Client: My target is DNA polymerase III subunit beta from Hyphomicrobiales. The site mixes hydrophobic side chains with acidic and basic ones on helices and loops, so an antibody Fv has to cover greasy surface without leaving buried charges unpaired.

Target sequence: MTTTSASLKPRSRAEVLDRLRSEADAVKALGVTSLYLFGSALRDEIGPASDVDVFVDYDPQGPFNAFDLVAAKRHLEEQLGVRVDLTTRRGLHPLIRAEVEKTALRVF

Starting Fv: VH: QVQLQQSGPELVKPGASVKISCKASGYTFTSYPLNWVKQRPGQGLEWIGRIDPEYDLKNYSEKFKGKATLTADKSSSTAYMHLSSLTSVDSAVYFCARTDLAPLRGRLLEYWGQGTSVTVSS VL: DILLTQSPAILSVSPGERVSLSCRASQSHRIKIHWYQQRTNGSPRPLIKYTSTLASGIPSRFSGSGSGTDFTLNINSVESEDIADYFCQQSYGSHFTFGAGTKLELK

Folding the sequences together gives this model.
């Protein structure tokens, strides 16, 4: 069921989006309701060492917790073959939250 | 080749504390949560809690809050469970267990330690 | 927390019999159930993962099924090595829980 993380490194925003969309069911199974791309991958500034920056929403009345967040991060890193910087909307740094929320691309 | 080696049996008095260790080998210790499970003699399994060693995340069953404290030492690949204020109901075998490999599948307790017997006797 | 109710508590069988062990969940939240076997003085080992997937190294006489709140472990022809305690576990949400177990005995 699990694909190897060594198979692909994304080189463009379109490729990052395609891979993130293909993982929607897996990530939703952990309790994520929506996922947003921001940062350098959104701006199509992906280098060999770039992180993929995402934030997620979840049902705050549901069972989603920090272990699920870390599980989603590890899963996406495995499937994308790059480091994924995953946080929640509230976890965005206060100084950038408003701008990120305005400019982020909803993946699902 | 994944192994979880637990510390040996403990015989303790009521009111005392005990610290059980679980040394991991054969995998990257910091990449997987480690769980703790209690089993009283002739009884079922009770999930105590889990720790993510990389992020020092901890999650406890309500029943064990205030009873169990989980820690991890990344340099020795060893997890610990501290049990406080022991009484006879704490006499049990305690297991550590690691989840399976995949994120979606990170909810199965795939590898188990051999168990540590704790006996609380007056 | 999701309560799991296992039945029967004790099941006495003859070798070669087909048996079914029940695990019922108190809530229906897309729950996946794992099944574990524990022999006397042993550690639990996985049998069935995520409701229906056979764990590595487990004989095919074991199978799992279910959905919603009702889950079943089947052993289609019991062997003497199958004498053990069997536990179901749910892993939905933040807390894991186990059923009280079913003890499988030979007559």
């Amino acid at each position: 069921m699990t694909t190897t993380s060594a198979s692909l490194k994304p080189r463009s925003r379109a490729e990052v989006l395609d891979r993130l969309r293909s993982e929607a069911d897996a990530v939703k199974a952990l309790g994520v309701t929506s996922l947003y791309l921001f940062g350098s991958a959104l701006r199509d500034e992906i280098g060999p060492a770039s992180d993929v920056d995402v934030f997620v929403d979840y049902d705050p009345q549901g069972p989603f917790n920090a272990f699920d967040l870390v599980a989603a991060k590890r899963h996406l890193e495995e499937q994308l073959g790059v480091r994924v910087d995953l946080t929640t909307r509230r976890g965005l740094h206060p100084l950038i939250r408003a701008e990120v929320e305005k400019t982020a691309l909803r993946v699902f | 080749q994944v192994q979880l080696q637990q510390s040996g049996p403990e015989l303790v008095k009521p009111g005392a504390s005990v610290k059980i260790s679980c040394k991991a080998s054969g995998y990257t210790f910091t990449s997987y949560p480690l769980n703790w499970v209690k089993q009283r003699p002739g009884q079922g399994l009770e999930w105590i809690g889990r720790i993510d060693p990389e992020y020092d995340l901890k999650n406890y069953s309500e029943k064990f809050k205030g009873k169990a404290t989980l820690t991890a030492d990344k340099s020795s690949s060893t997890a610990y469970m501290h049990l406080s204020s022991l009484t006879s109901v704490d006499s049990a075998v305690y297991f550590c267990a690691r989840t399976d490999l995949a994120p979606l599948r990170g909810r199965l307790l795939e590898y188990w330690g051999q168990g540590t017997s704790v006996t609380v006797s007056s | 927390d999701i309560l799991l109710t296992q039945s029967p508590a004790i099941l006495s069988v003859s070798p070669g019999e087909r048996v079914s062990l029940s695990c019922r969940a108190s809530q229906s939240h897309r729950i996946k159930i794992h099944w574990y076997q524990q022999r006397t003085n042993g550690s639990p080992r996985p049998l069935i993962k995520y409701t229906s997937t056979l764990a590595s190294g487990i004989p095919s006489r074991f199978s799992g099924s279910g959905s919603g709140t009702d889950f079943t472990l089947n052993i289609n022809s019991v062997e003497s090595e199958d004498i053990a305690d069997y536990f179901c576990q749910q892993s939905y949400g933040s807390h894991f829980t186990f059923g009280a177990g079913t003890k499988l005995e030979l007559k």

Consultant: Every structure and binding verdict here comes from computation rather than experiment. Numbering is sequential along each chain. Binder residues carry VH or VL, and all others belong to the target.

Initially, VH Pro33, Arg50, Asp52, Leu57 and Asn59 surround the target's Phe67. VH Asp52 also forms a salt bridge with Arg74, and VH Arg107 forms one with Asp68.

Client: Start with VH Asp52 in CDR-H2, which touches both Phe67 and Arg74. Is the binder improved by VH D52W?

Consultant: It appears not; predicted binding worsens. Tryptophan lies against Phe67, Val70, Ala71 and Arg74, but the salt bridge goes, as does the backbone hydrogen bond from VH Thr30 to Arg74. The added packing probably cannot repay those polar losses.

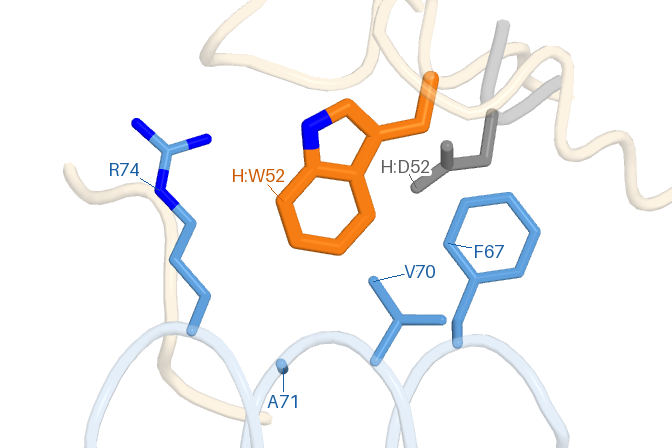
VH D52W beside Phe67, Val70, Ala71 and Arg74, with the old side chain gray, the new one orange and target residues blue. Dashes in these pictures mark polar contacts in a single prediction; only those that persist from model to model count as bonds in the text.

Client: VH Arg50 rests on Phe67, VH Ile51 grazes it, and VH Arg107 pairs with Asp68. Is VH R50Q/I51W/R107Y predicted to be an improvement?

Consultant: No, a step backward. The pose shifts, and VH Tyr107 hydrogen-bonds to Arg74. VH Gln50 only brushes Phe67, VH Trp51 has no stable contact, and VH Pro33 and Asp52 lose their packing against that ring. Disrupting the pocket is a plausible cause.

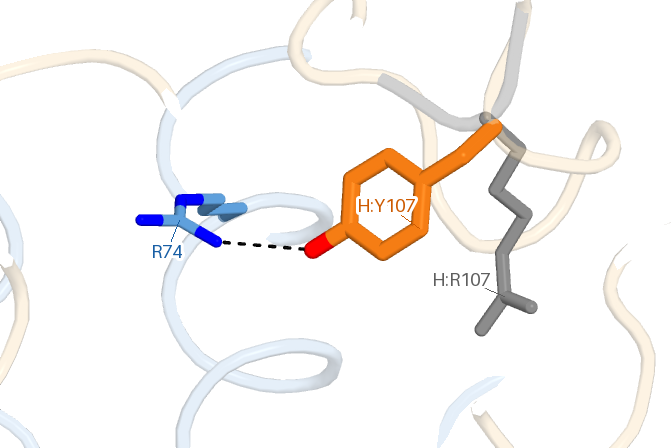
VH R107Y near Arg74, with the old binder laid onto the new pose.

Client: VH D52R/R107N with VL S94L replaces both salt-bridging residues and a serine at the edge of Asn65. How does it compare with the start?

Consultant: It is predicted to bind far more weakly, with no reliable pose. Placing arginine where aspartate faced Arg74 may create repulsion, though the other edits could contribute.

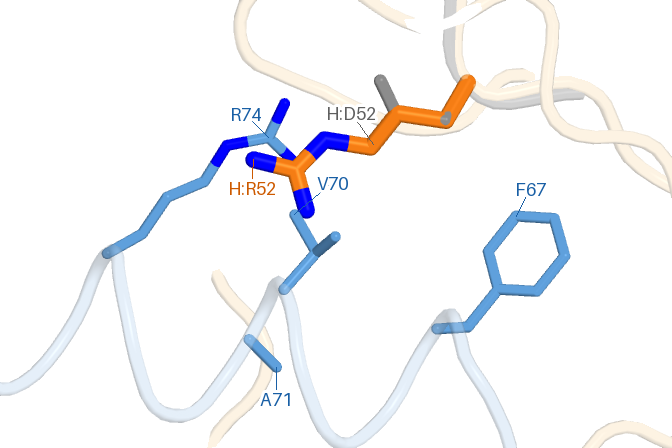
VH D52R overlaid on the earlier pose, with Phe67, Val70, Ala71 and Arg74.

Client: VH I51V/D52M/R105I changes the same aspartate, its neighbor near Phe67, and a CDR-H3 arginine with no stable contact. Would it tighten or loosen the grip?

Consultant: Loosen it greatly, in the prediction, and no dependable pose emerges. Methionine cannot pair with the charge of Arg74, which may be part of the reason.

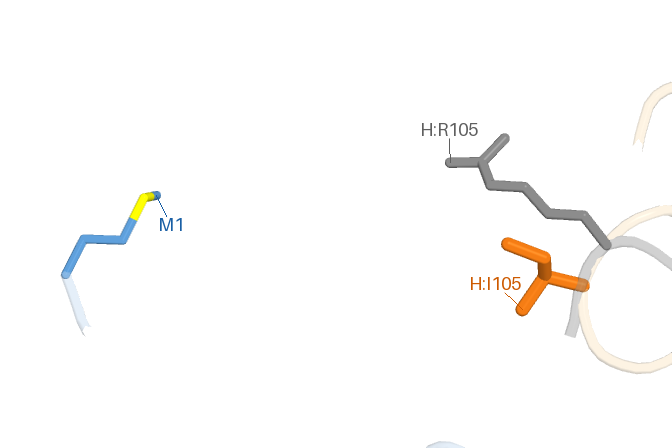
VH R105I, drawn with the target's Met1.

Client: VL Gly93 in CDR-L3 lightly touches Pro63 and Asn65. Is binding diminished in VL G93N?

Consultant: No, predicted binding is enhanced, and this becomes the best design so far. The asparagine itself only skims Pro63. However, VH Arg105 now packs against Pro63 and hydrogen-bonds to its backbone, while VH Arg107 loses its bridge to Asp68. The benefit seems indirect, perhaps through a rearranged CDR-H3.

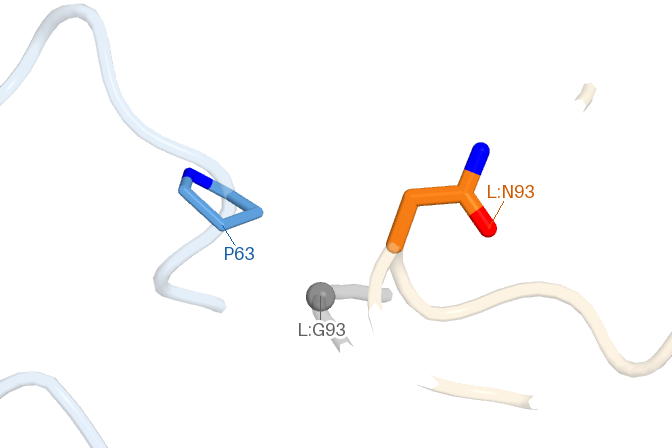
VL G93N next to Pro63.

Client: With VL G93N carried forward, VH Pro103 sits against Ala26 and His75, and VL Ser94 grazes Asn65. How should VH P103R with VL S94V rank?

Consultant: Far below the best design so far in predicted binding, without a credible pose. Exchanging a compact, rigid proline for a long cation may disturb the loop, but the valine's effect cannot be separated out.

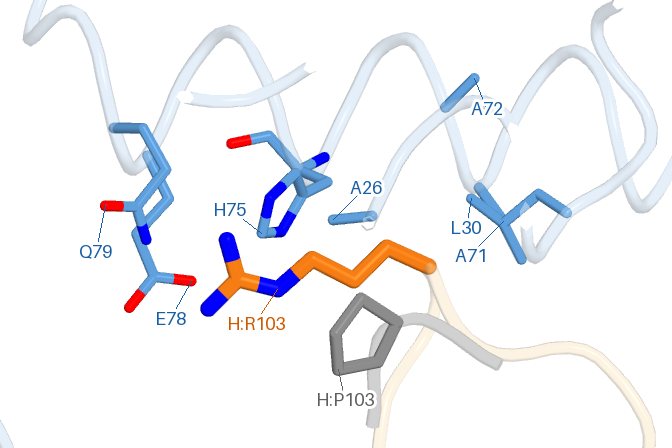
VH P103R overlaid on the earlier pose, with target residues including Ala26, Leu30 and His75.

Client: VH Pro33 contacts Phe67, VH Ala102 has no steady partner, and VH Leu104 brushes Ala29 and Leu30. Is the binder improved by VH P33T/A102P/L104R?

Consultant: It appears not; predicted binding worsens sharply. With no trustworthy pose, the contacts cannot show whether the trouble lies in the Phe67 pocket or in CDR-H3.

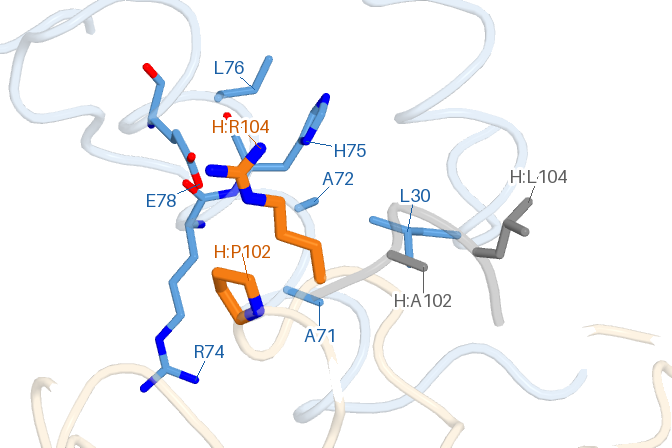
VH A102P/L104R overlaid on the earlier pose, with target residues including Leu30, Ala71 and His75.

Client: VH D52R/K58S with VL Y92P alters the aspartate paired with Arg74, plus residues just touching Phe67 and Pro63, respectively. Is it expected to be an improvement?

Consultant: No, a large step backward, with no clear placement on the target. Reversing the charge beside Arg74 is again a suspect, and proline might also distort CDR-L3.

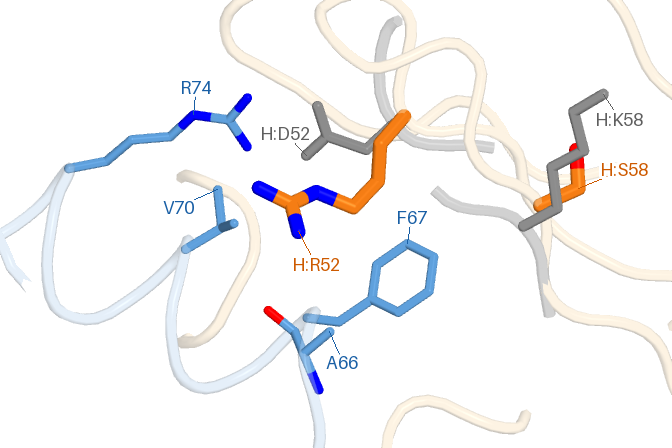
VH D52R/K58S overlaid on the earlier pose, with Ala66, Phe67, Val70 and Arg74.

Client: VH Ser31 in CDR-H1 makes only glancing contact with Arg74. Describe how VH S31P binds compared with the best design so far.

Consultant: More weakly, as modelled. Yet its backbone hydrogen-bonds to Arg74, VH Tyr55 gains packing on Arg74, and VH Arg105 bonds to the Leu30 backbone. These contacts do not explain the decline.

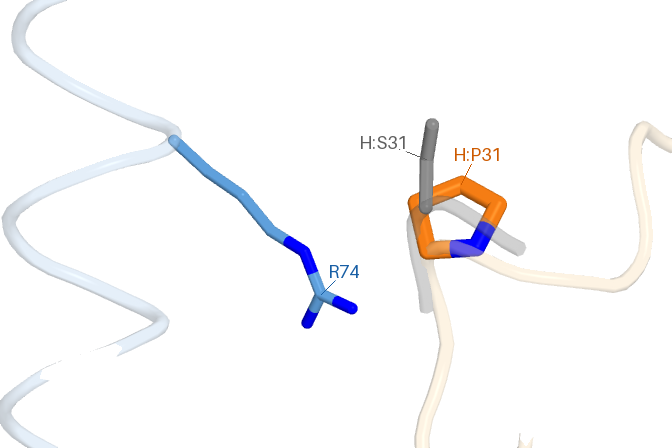
VH S31P beside Arg74.

Client: VH Arg50 lines the Phe67 pocket, and VH Leu104 skims Ala29 and Leu30. VH Arg105 now contacts Leu30 and Pro63 and bridges to Asp68. Would VH R50Y/L104M/R105I tighten or loosen the grip?

Consultant: The prediction is a much looser grip, with no settled pose. Isoleucine can supply neither the arginine's salt bridge nor its hydrogen bond to Pro63, a likely cost, although three edits share the result.

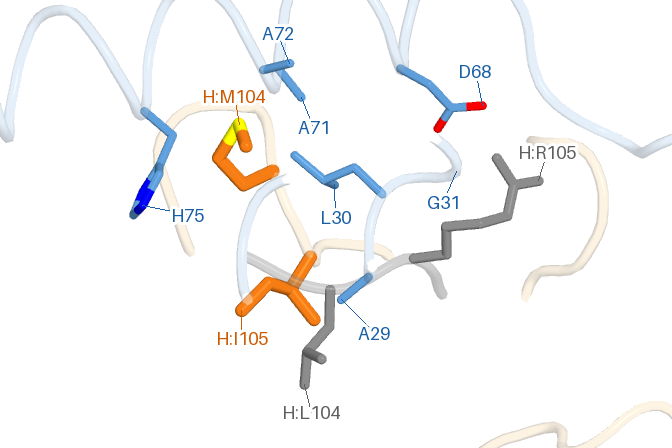
VH L104M/R105I overlaid on the earlier pose, with target residues including Ala29, Leu30 and Asp68.

Client: VH Tyr32 just reaches Arg74, and VH Ile51 just reaches Phe67. Is binding diminished in VH Y32W/I51V?

Consultant: Yes, predicted binding is greatly diminished. The tryptophan has no lasting contact, while the valine still grazes Phe67. VL Asn93 gains packing on Pro63 and VL Ser94 a hydrogen bond to Asn65, but VH Arg105 loses its hold on Pro63. The edited residues may matter mainly by supporting the loops.

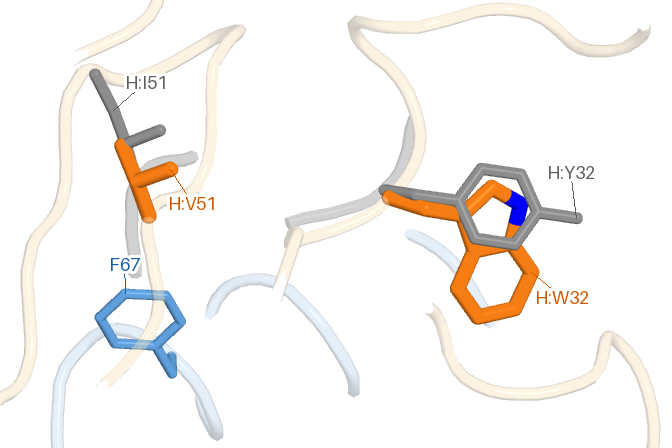
VH Y32W/I51V, shown with Phe67.

Client: VH S31N/R107K with VL Y92R changes only light contacts: VH Ser31 with Arg74, VH Arg107 with Leu30 and Ala71, and VL Tyr92 with Pro63. Where does it rank?

Consultant: Far below the best design so far in computed binding. VH Lys107 forms a salt bridge with Asp68, and the other two contacts stay marginal. That leaves the drop unexplained, and shows that a new salt bridge does not guarantee a gain.

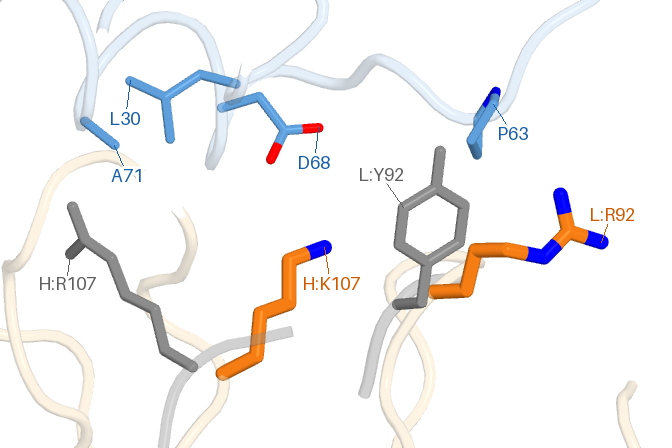
VH R107K and VL Y92R with Leu30, Pro63, Asp68 and Ala71.

Client: VH D52N/R107K with VL S94A makes conservative changes to the Arg74 salt bridge and to light contacts with Leu30, Ala71 and Asn65. Does it improve the binder?

Consultant: Apparently not; predicted binding is far worse and the pose is uncertain. Asparagine keeps roughly the shape of aspartate without its charge, which suggests the charge matters, though this variant does not isolate it.

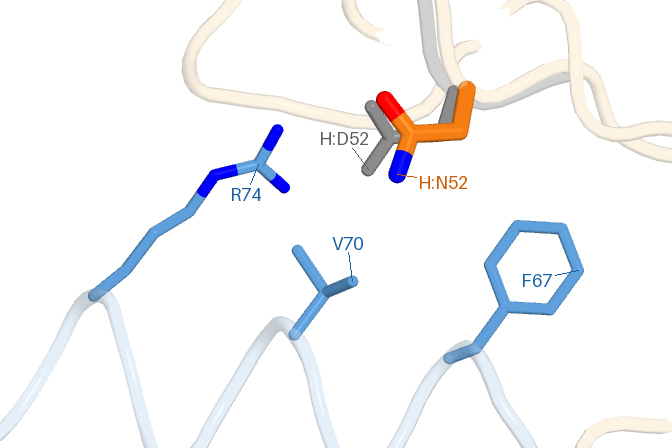
VH D52N overlaid on the earlier pose, with Phe67, Val70 and Arg74.

Client: VH Ser31 and VL Tyr92 still sit at the fringes of Arg74 and Pro63. Is VH S31E with VL Y92H predicted to be an improvement?

Consultant: No, a long step backward. The glutamate hardly touches Arg74, and the histidine has no steady contact. VH Glu54 loses a salt bridge to Arg74, VH Pro103 comes off Ala26, and VH Arg105 trades its hydrogen bond to the Pro63 backbone for one to that of Leu30. Another acid may crowd those already around Arg74.

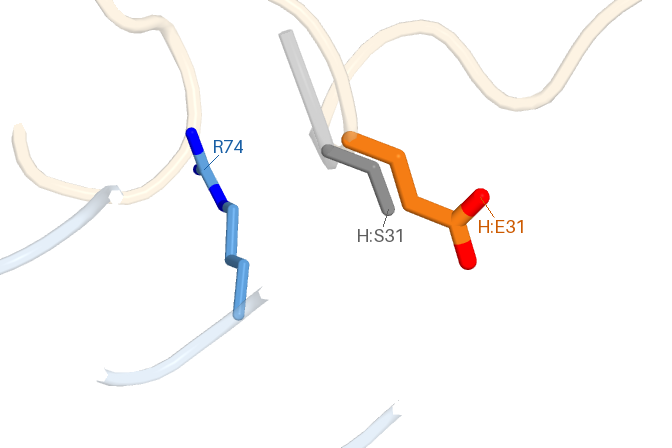
VH S31E near Arg74.

Client: VH Ser31 grazes Arg74, VH Leu101 has no stable contact, and VH Arg107 brushes Leu30 and Ala71. How does VH S31R/L101T/R107Y bind by comparison?

Consultant: More tightly, as predicted, so all three edits are kept. VH Arg31 bridges to Glu77, packs along Arg74 and bonds to it through the backbone, despite the nearby positive charges of Lys73 and Arg74. VH Tyr107 lies against Leu30 and Ala71 and hydrogen-bonds to Asp68. VH Thr101 has no steady contact, and VL Ser94 gains a hydrogen bond to Asn65.

Arginine's reach and tyrosine's combination of ring and hydroxyl plausibly suit these mixed patches. Neither can take sole credit, and VH R107Y also appeared in an earlier losing combination.

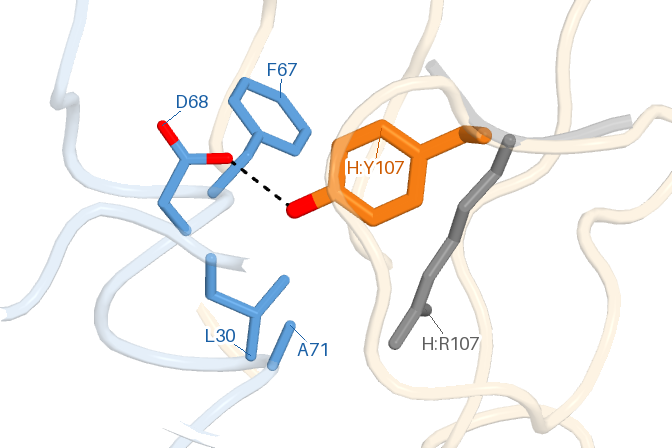
VH R107Y with Leu30, Phe67, Asp68 and Ala71.

Client: In that design, VH Ala102 still lacks a partner, and VH Leu104 skims Ala29 and Leu30. How should VH A102P/L104R rank?

Consultant: Above it in predicted binding, and both edits stay. VH Pro102 packs against Leu30, VH Arg104 against Ala29 and VH Arg105 against Gly31, while VH Pro103 gives up Ala26 and His75. Proline may stiffen the loop in a useful shape. The same pair fared poorly alongside VH P33T, which casts suspicion on that edit, although the background also differed.

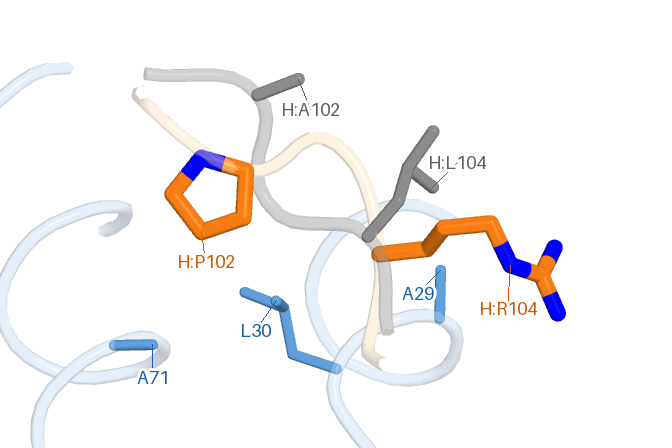
VH A102P/L104R with Ala29, Leu30 and Ala71.

Client: Which design is best overall?

Consultant: The one carrying VH S31R/L101T/A102P/L104R/R107Y and VL G93N. It is predicted to bind far better than the start, with a confidently modelled interface.

Final Fv: VH: QVQLQQSGPELVKPGASVKISCKASGYTFTRYPLNWVKQRPGQGLEWIGRIDPEYDLKNYSEKFKGKATLTADKSSSTAYMHLSSLTSVDSAVYFCARTDTPPRRGYLLEYWGQGTSVTVSS VL: DILLTQSPAILSVSPGERVSLSCRASQSHRIKIHWYQQRTNGSPRPLIKYTSTLASGIPSRFSGSGSGTDFTLNINSVESEDIADYFCQQSYNSHFTFGAGTKLELK

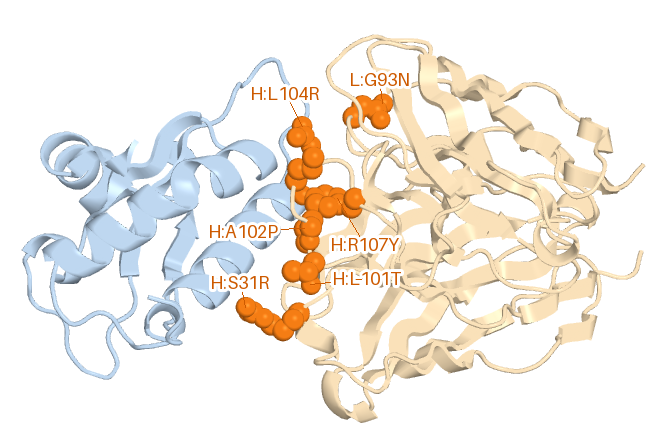
The whole final complex, with the target pale blue, the binder pale orange and side chains that differ from the start as orange spheres.

Client: What does this target want from a binder?

Consultant: The predictions favor an intact pocket around Phe67, built from VH Pro33, Arg50, Asp52, Leu57 and Asn59. Along the same target helix, they favor acids at VH 52 and 54 for Arg74, tyrosine at VH 55 for Val70 and Lys73, and a long basic side chain at VH 31 that reaches Glu77.

In CDR-H3, they favor VH Pro102 and Arg104 against the target's Leu30 and Ala29, VH Arg105 for Asp68 and the Pro63 backbone, and VH Tyr107 for Asp68 and Ala71. VL Tyr92 and Ser94 cover the target's Pro63 and Asn65, with VL Asn93 apparently helping indirectly.

They argue against replacing VH Asp52, since every variant that did so fared worse, and against proline at VH 31. Changes at VH Pro33, Arg50, Pro103 and Arg105, or at VL Tyr92, also look risky, though that evidence comes only from combined edits.